The target was carboxymuconolactone decarboxylase: MSLDMSTRTARAVALLKESPETLDGFLKLSQIFESTTLDPHSRETVVLTVAERNQCHLCVDMHEAKMAALGPAPDAERLAAVRLFTLRVLASAGAVSDEELAAFEAAGHTRRNALEVVLGIGAYTLSTFANRLTRAA

The starting design was an 81-residue minibinder: MKSKLEKAKELMEEFLEESSKLDDYADIIYDEYIEYLESGKGDINAILKAFGQDIVYLFVYYDFEEEAEKFLEKIEELINE

Co-folded model of the target and the binder:
């Protein structure tokens, strides 16, 4: 099971590498996203939300494994807020309402975190679109 | 007799020794997965699966697919103990 998913990952990276610049861009964006002030469970929630929304099944499988590696989340309401905010950014192309942003902040996130969600959406729209285009998913 | 946890730490140290010369990203992968193991919060098999995915990404990026296969085999063996 682990080996099969890792083989699928290697194929996806190889297909993305048909454009070395695209692979390099994704690597850099993902590294920057991993260094943001979002907590690790929130970061994986952003990625899973994008992957599910964009129907990248490989991406969902990969990041479900990474979420499981983190162990139980300490605050389910905080993660639900991240998922909802991520969906609203995607649906509105960033034009979330003041009420939606206030709800995100009321759940314990910052305006800085809202921008970091946007960063994650950008990074993982790149990978999910690329994986769908190349049929790696 | 070494525990699965000790074996996982040793495998991740072996990865770092072989890969840190390639890219600082190897250090990031190592630091992340050692933290997960030492926290005791995540399942060891889940940690090993996620680790395997990240190292494949790095090794394929640098055209080291054979090294990736070697580590994936070791990871799979450890998961299935």
């Amino acid at each position: 099971m682990s080996l099969d998913m890792s083989t699928r990952t290697a194929r996806a990276v190889a297909l993305l590498k048909e454009s070395p610049e695209t692979l390099d861009g994704f690597l850099k964006l993902s590294q920057i996203f991993e260094s943001t002030t979002l907590d690790p469970h929130s970061r994986e929630t952003v990625v899973l939300t994008v992957a599910e929304r964009n129907q990248c099944h490989l991406c969902v499988d990969m990041h479900e494994a990474k979420m499981a590696a983190l162990g139980p989340a300490p605050d389910a309401e905080r993660l639900a807020a991240v998922r909802l905010f991520t969906l609203r950014v995607l649906a509105s192309a960033g034009a979330v309402s003041d009420e939606e942003l206030a709800a995100f902040e009321a759940a314990g996130h910052t305006r800085r975190n809202a921008l970091e969600v946007v960063l994650g959406i950008g990074a993982y729209t790149l990978s999910t679109f690329a994986n769908r285009l190349t049929r790696a998913a | 007799m070494k525990s699965k946890l000790e074996k996982a730490k040793e495998l991740m140290e072996e990865f770092l020794e072989e890969s840190s010369k390639l890219d600082d990203y190897a250090d990031i992968i190592y630091d992340e997965y050692i933290e997960y193991l030492e926290s005791g919060k995540g399942d060891i098999n889940a940690i090993l699966k996620a680790f395997g995915q990240d190292i494949v990404y790095l090794f394929v990026y640098y055209d080291f697919e054979e090294e990736a296969e070697k580590f994936l085999e070791k990871i799979e063996e450890l998961i299935n103990e």

The site was a mostly helical patch on the target, with a hydrophobic surface around V13, F26 and L27, small side chains at A10, A68 and A69, and two lysines, K17 and K66. The binder lay against it mainly through its third helix, with help from the second. All structures and outcomes here were computed, not measured. Each trial made replacements in the binder and was compared with the baseline, the best design up to that point.

## Trial 1

Y25F+Q53E+D54K+Y57Q ranked far lower, with no reliable pose. Binder D54 had formed a salt bridge with target K66, so lysine there may have brought repulsion. Y57Q also removed an aromatic ring from target V13, F26 and L27. Either could have contributed, as could the other replacements.

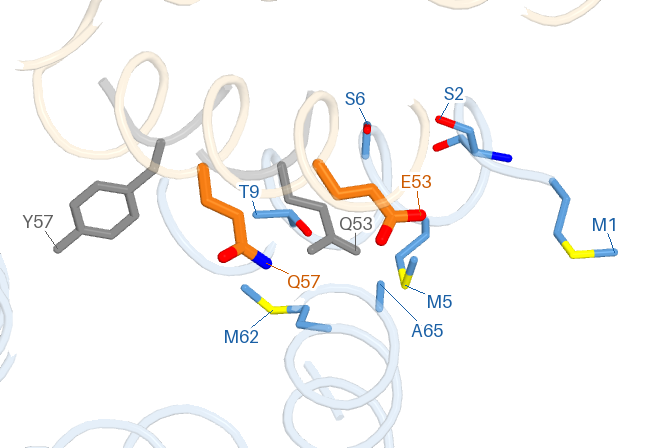
Y57Q and Q53E laid onto the baseline pose near target M5, T9 and M62, with old side chains gray, new ones orange and target residues blue. Each close-up shows one of several predicted models, with close polar atoms joined by dashes; some don't hold up in repeat predictions, and the text doesn't count them.

## Trial 2

Y25R+V56T came out ahead in the prediction and became the baseline. In helix 2, R25 kept the tyrosine's contact with target Q31 but not L27. In helix 3, T56 still rested on target A10 but no longer on T9. Both positions accepted more polar side chains, though these contacts did not explain the gain.

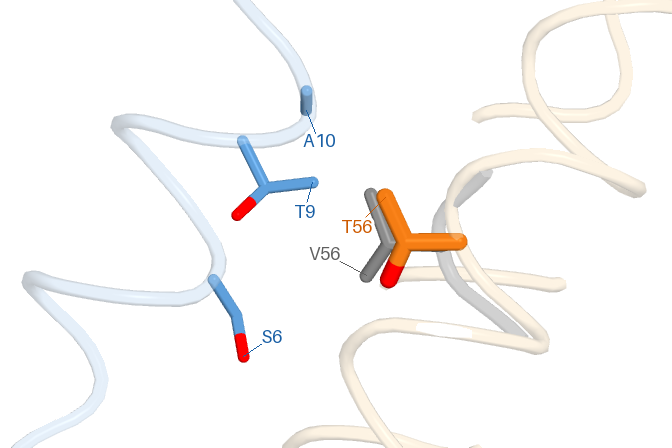
V56T beside target S6, T9 and A10.

## Trial 3

I28K+K49D was a much poorer predicted binder and could not be placed with confidence. Binder I28 had only grazed target Q31, and K49 had no consistent partner, so lost contacts offered little explanation.

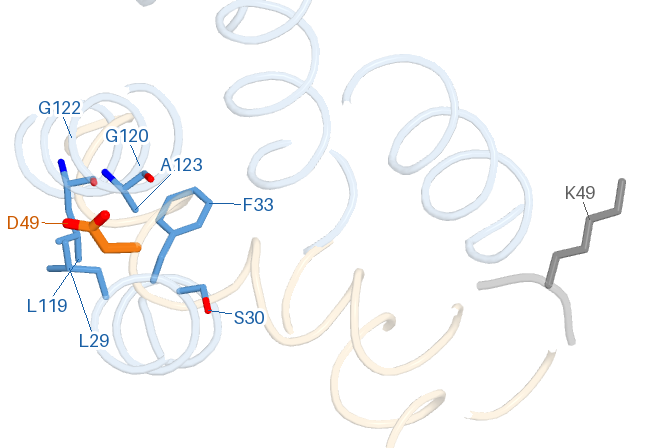
K49D laid onto the baseline pose, with target L29, S30 and F33.

## Trial 4

S19A+Q53N ranked higher, and both replacements were kept. Binder position 19, in helix 1, stayed off the interface. The shorter N53 preserved the packing against target M5 and M62 and added a hydrogen bond to T9, a plausible source of the gain. The improvement came despite binder D54 losing its salt bridge to target K66.

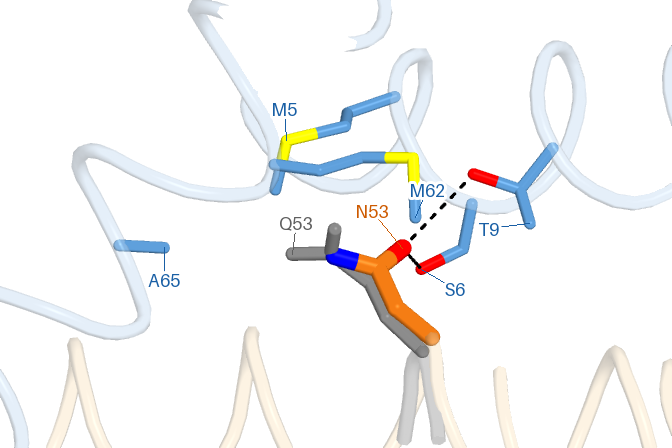
Q53N among target M5, T9 and M62.

## Trial 5

I28H+Y33Q came out far behind in the prediction. H28 lost the faint contact with target Q31, and Q33 brushed target A69 where the tyrosine had brushed K66. Binder D54 regained its bridge to target K66, but binder E32 and Y36 both let go of that lysine, and Y61 lost a backbone hydrogen bond to target K17. These peripheral replacements seemed to disturb how helix 2 sat.

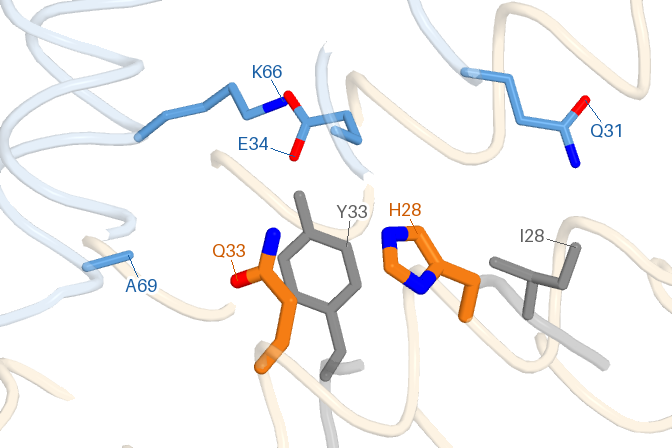
Y33Q and I28H near target Q31, K66 and A69.

## Trial 6

G42A+Y62H+L72I was a better predicted binder and took over as the baseline. In a binder loop, A42 set its methyl group against target A69, which glycine had only skimmed. In helix 4, I72 added target L3 to its contact with S6, while H62 gave up a marginal touch on target K17. Binder D54 paired with target K66 again, although A46 lost target A69, and N53 and Y57 lost M62. The new packing at either end of the interface may have outweighed those losses.

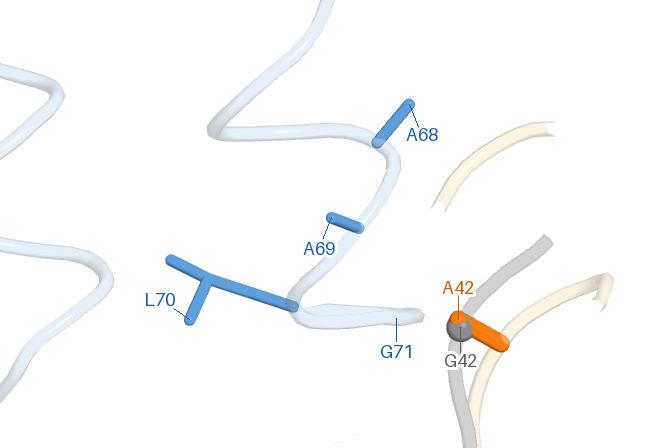
G42A next to target A68, A69, L70 and G71.

## Trial 7

R25I+A46V+I47V+I72V ranked far lower and yielded no dependable pose. Binder A46 had sat against target A68, where a branched valine may have been too bulky. I47V and I72V shortened side chains that had reached target A69 and L3/S6, respectively, and R25I made a lightly contacting position hydrophobic. Their effects could not be separated.

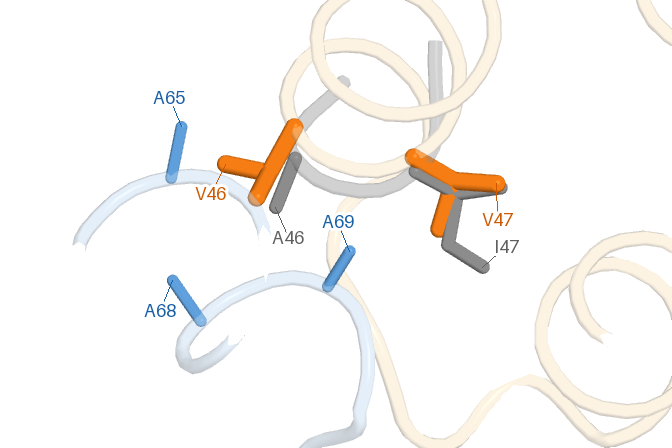
A46V and I47V facing target A65, A68 and A69.

## Trial 8

With E32K+K41E+Y57F, the design fell far behind in the prediction and its placement was uncertain. Binder E32 had paired with target K66, so the charge reversal was a likely problem despite the nearby target E34. K41 had barely reached target L70, G71 and P72, and Y57F kept the ring that had packed on the hydrophobic patch.

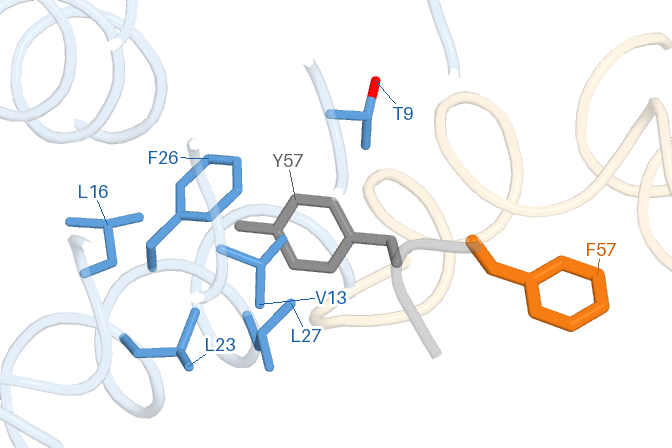
Y57F laid onto the baseline pose near target V13, L23, F26 and L27.

## Trial 9

Y33F+Y36L+K49L+N53F made a much poorer predicted binder, without a trustworthy pose. Y36L removed a ring from target K66 and L70, and N53F put a large one where a compact amide had met target M5. Positions 33 and 49 had touched the target only lightly. Crowding at 53 was one possible cause.

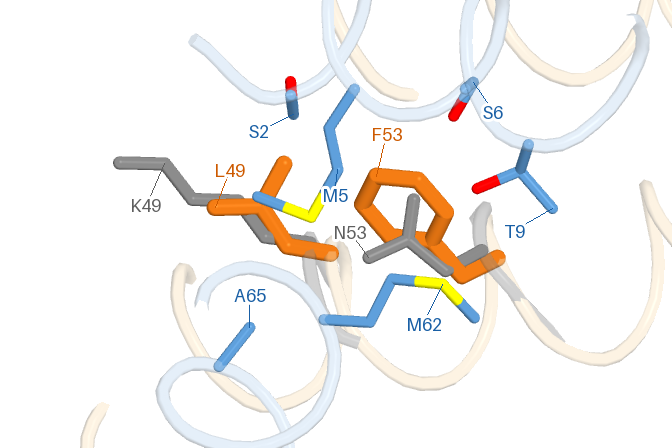
N53F and K49L laid onto the baseline pose near target S2, M5 and M62.

## Trial 10

I34L+K49D ranked far lower, and the binder shifted on the target. D49 packed on target M5 and formed a salt bridge with R8, and R25 settled against target L27. However, binder N53 lost target M5, D54 lost K66, and Y57 lost F26. Binder position 34 made no steady contact before or after. The new salt bridge apparently did not make up for the loosened central contacts.

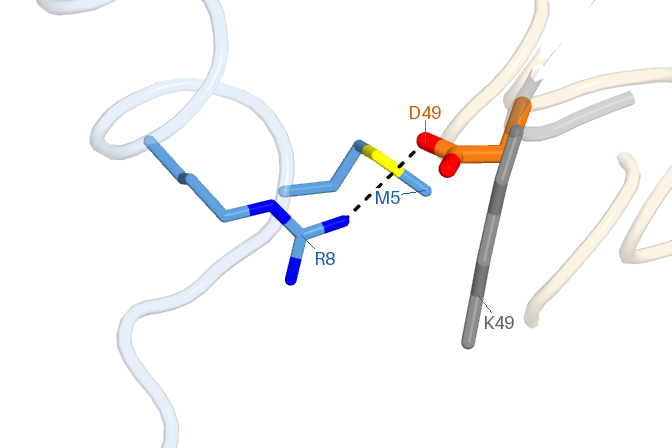
K49D near target M5 and R8, with the old binder laid onto the new pose.

## Trial 11

A42D+A46N+N53F+T56I came out well behind in the prediction, with no convincing pose. The small alanines that had met target A69 and A68 became larger and polar, while the residues against target M5 and S6/A10 became bulkier and hydrophobic. Together they may have left too little room for the helices to approach.

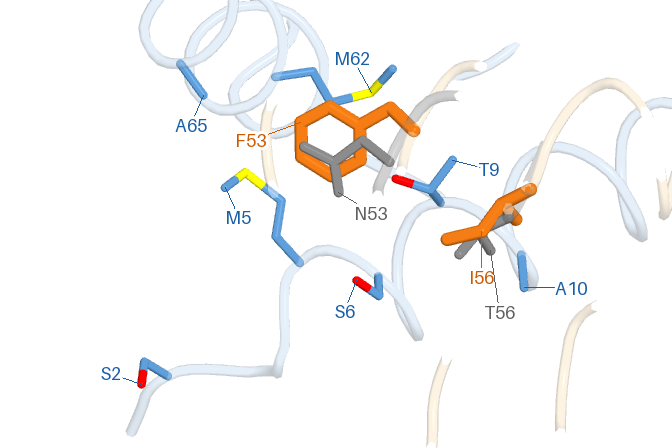
N53F and T56I beside target M5, S6, T9 and A10.

## Trial 12

I28S+I47F was a far poorer predicted binder whose position remained unresolved. Binder I47 had packed on target A69, and a phenyl ring may not have fitted there. I28 had only a slight contact with target Q31, but serine could have weakened helix 2 or the binder's own packing.

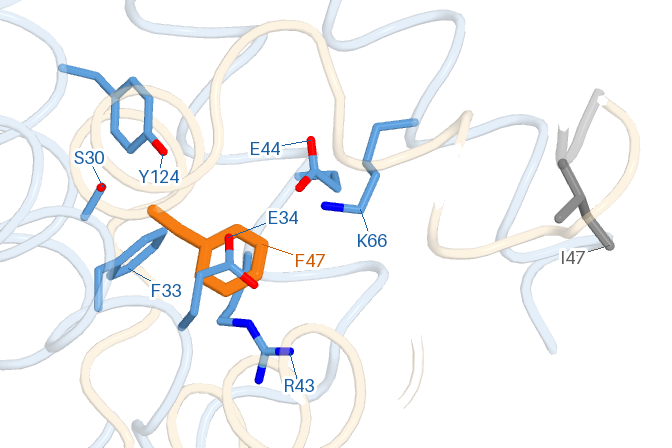
I47F laid onto the baseline pose, with target F33, E34 and K66.

## Trial 13

R25K+A46P+G52S+V60A ranked much lower and gave no reliable complex. Proline, lacking a backbone NH, could have distorted helix 3 opposite target A68. V60A trimmed a side chain that had packed on target A10 and V13. Binder R25 and G52 had made only glancing contacts.

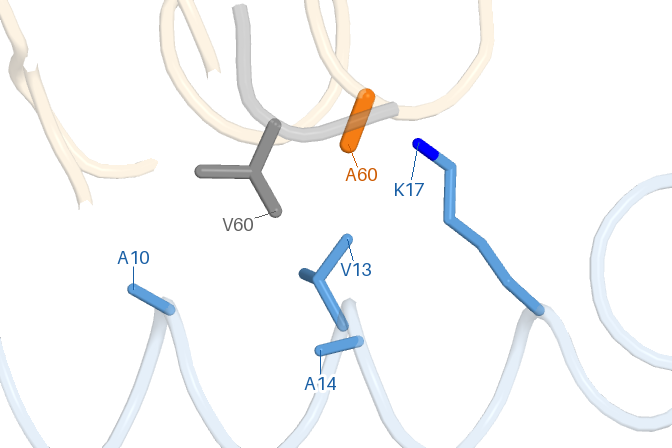
V60A near target A10, V13, A14 and K17.

## Trial 14

G40S+A42G+L58H+V60I landed far behind in the prediction, with an uncertain pose. A42G removed the methyl group from target A69, though earlier baselines had managed with glycine. V60I added bulk against target A10 and V13. Binder G40 and L58 had no steady target contacts, so any harm there may have come through the fold.

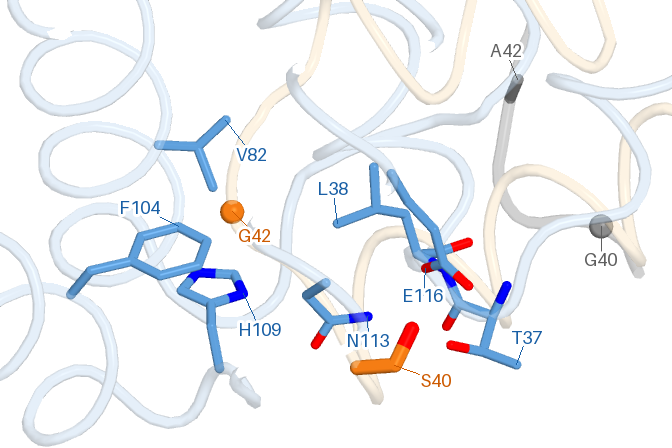
A42G and G40S laid onto the baseline pose, with target T37, L38 and H109.

## Trial 15

A42N+K49L+G52N+V60M was a much poorer predicted binder and found no dependable placement. N42 and N52 added bulk beside target A69 and S6, and L49 removed a charge near target S2. Methionine at 60 may have overfilled the spot on target A10 and V13, where variants carrying alanine or isoleucine had also fared badly.

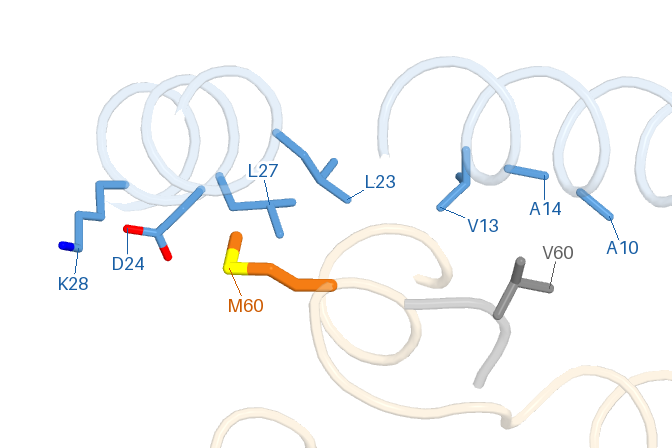
V60M laid onto the baseline pose near target A10, V13 and A14.

## Trial 16

E32R+D63P ranked far lower, and the prediction did not settle on a pose. Binder E32 had paired with target K66, and the loop residue D63 with target K17. Losing both acids, and putting a positive charge next to K66, probably spoiled the charge match.

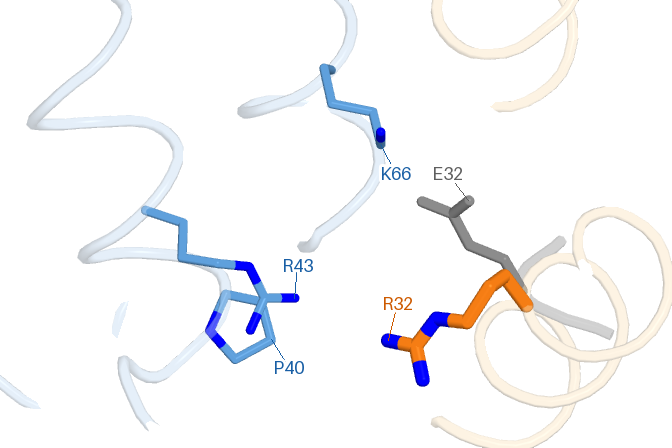
E32R laid onto the baseline pose near target R43 and K66.

## Trial 17

Y36K+A42Y+D63S came out far behind in the prediction. K36 kept target L70 but lost K66, and Y42 moved from target A69 to L70 and G71. S63 held target K17 by a hydrogen bond instead of a salt bridge, and binder E32 lost its bridge to target K66. New contacts from binder A46, V60 and Y61 to target A69, A14 and D24, respectively, did not compensate, again suggesting that the charge pairs mattered.

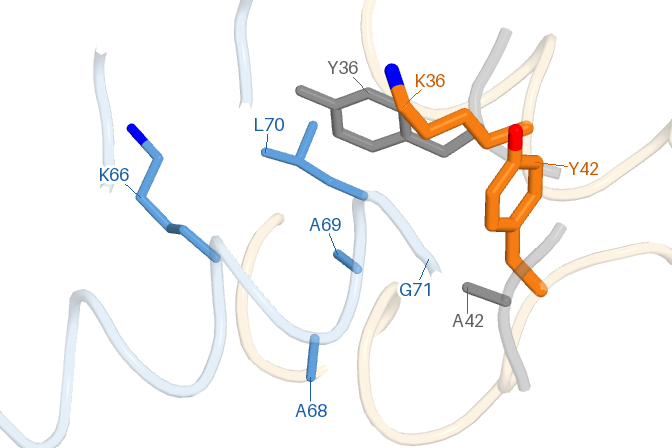
A42Y and Y36K beside target K66, A69, L70 and G71.

## Trial 18

Y36N+K49D+Y57F+I79K ranked higher and was carried forward. N36 traded packing on target K66 and L70 for a hydrogen bond to the backbone of A69. F57 kept target V13, L23, F26 and L27 and added T9, as might suit a ring without its polar hydroxyl. D49 packed on target S2, which position 79 still only grazed, and binder A50 gained target A65. No replacement could be credited alone. K49D and Y57F had both appeared in much lower-ranked variants, so their effects may have depended on the accompanying changes.

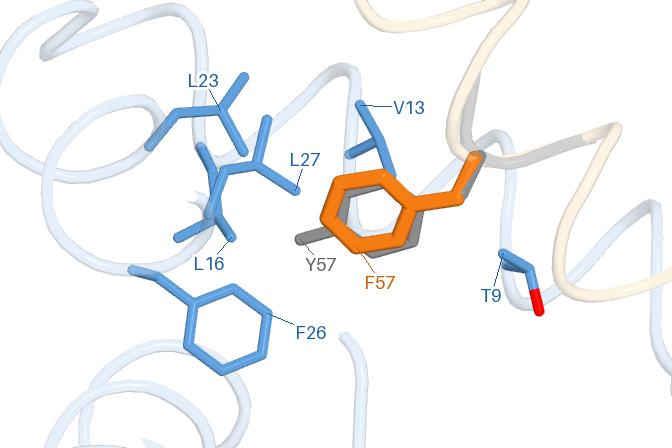
Y57F against target T9, V13, L23, F26 and L27.

## The best design and what the target favored

The design from trial 18 was the best overall, ranking far higher than the start with a confidently predicted interface. It carried S19A+Y25R+Y36N+G42A+K49D+Q53N+V56T+Y57F+Y62H+L72I+I79K.

Its sequence was: MKSKLEKAKELMEEFLEEASKLDDRADIIYDEYIENLESGKADINAILDAFGNDITFLFVYHDFEEEAEKFIEKIEELKNE

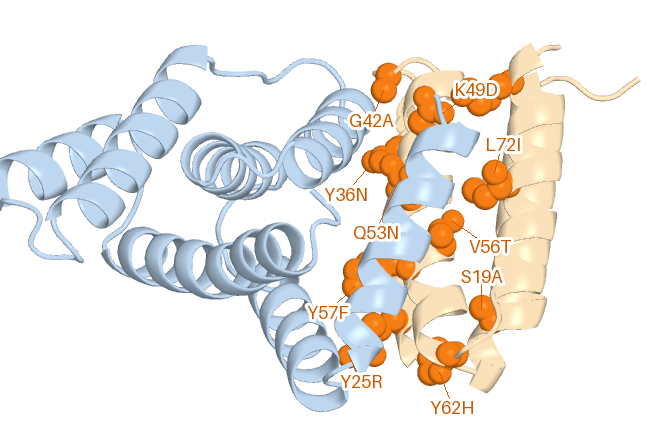
The final complex, with the target pale blue, the binder pale orange and side chains that differ from the start as orange spheres.

The predictions favored a hydrophobic center on binder helix 3: an aromatic ring at 57 over target V13, L23, F26 and L27, valine at 60 on target A10 and V13, and Y61 against target L23 and L27. They also favored acids on either side, with binder E32 and D54 pairing with target K66, and D63 with target K17. The D54 bridge appeared the more dispensable, since one improvement came without it.

Opposite target A65, A68 and A69, the preferred fit used alanines at binder 42, 46 and 50, isoleucine at 47, and N36 bonding to the target backbone. Along the target's first helix, it used compact polar residues at binder 49, 53 and 56, with I72 on target L3 and S6 and E76 hydrogen-bonding to target S2 and L3.

The predictions argued against positive charges facing target K66, removing the acid at binder 63, side chains larger than alanine at 42 or 46, a ring at 53, and replacing I28, I47 or V60. Every trial combined several replacements, so these were patterns across variants, not isolated effects.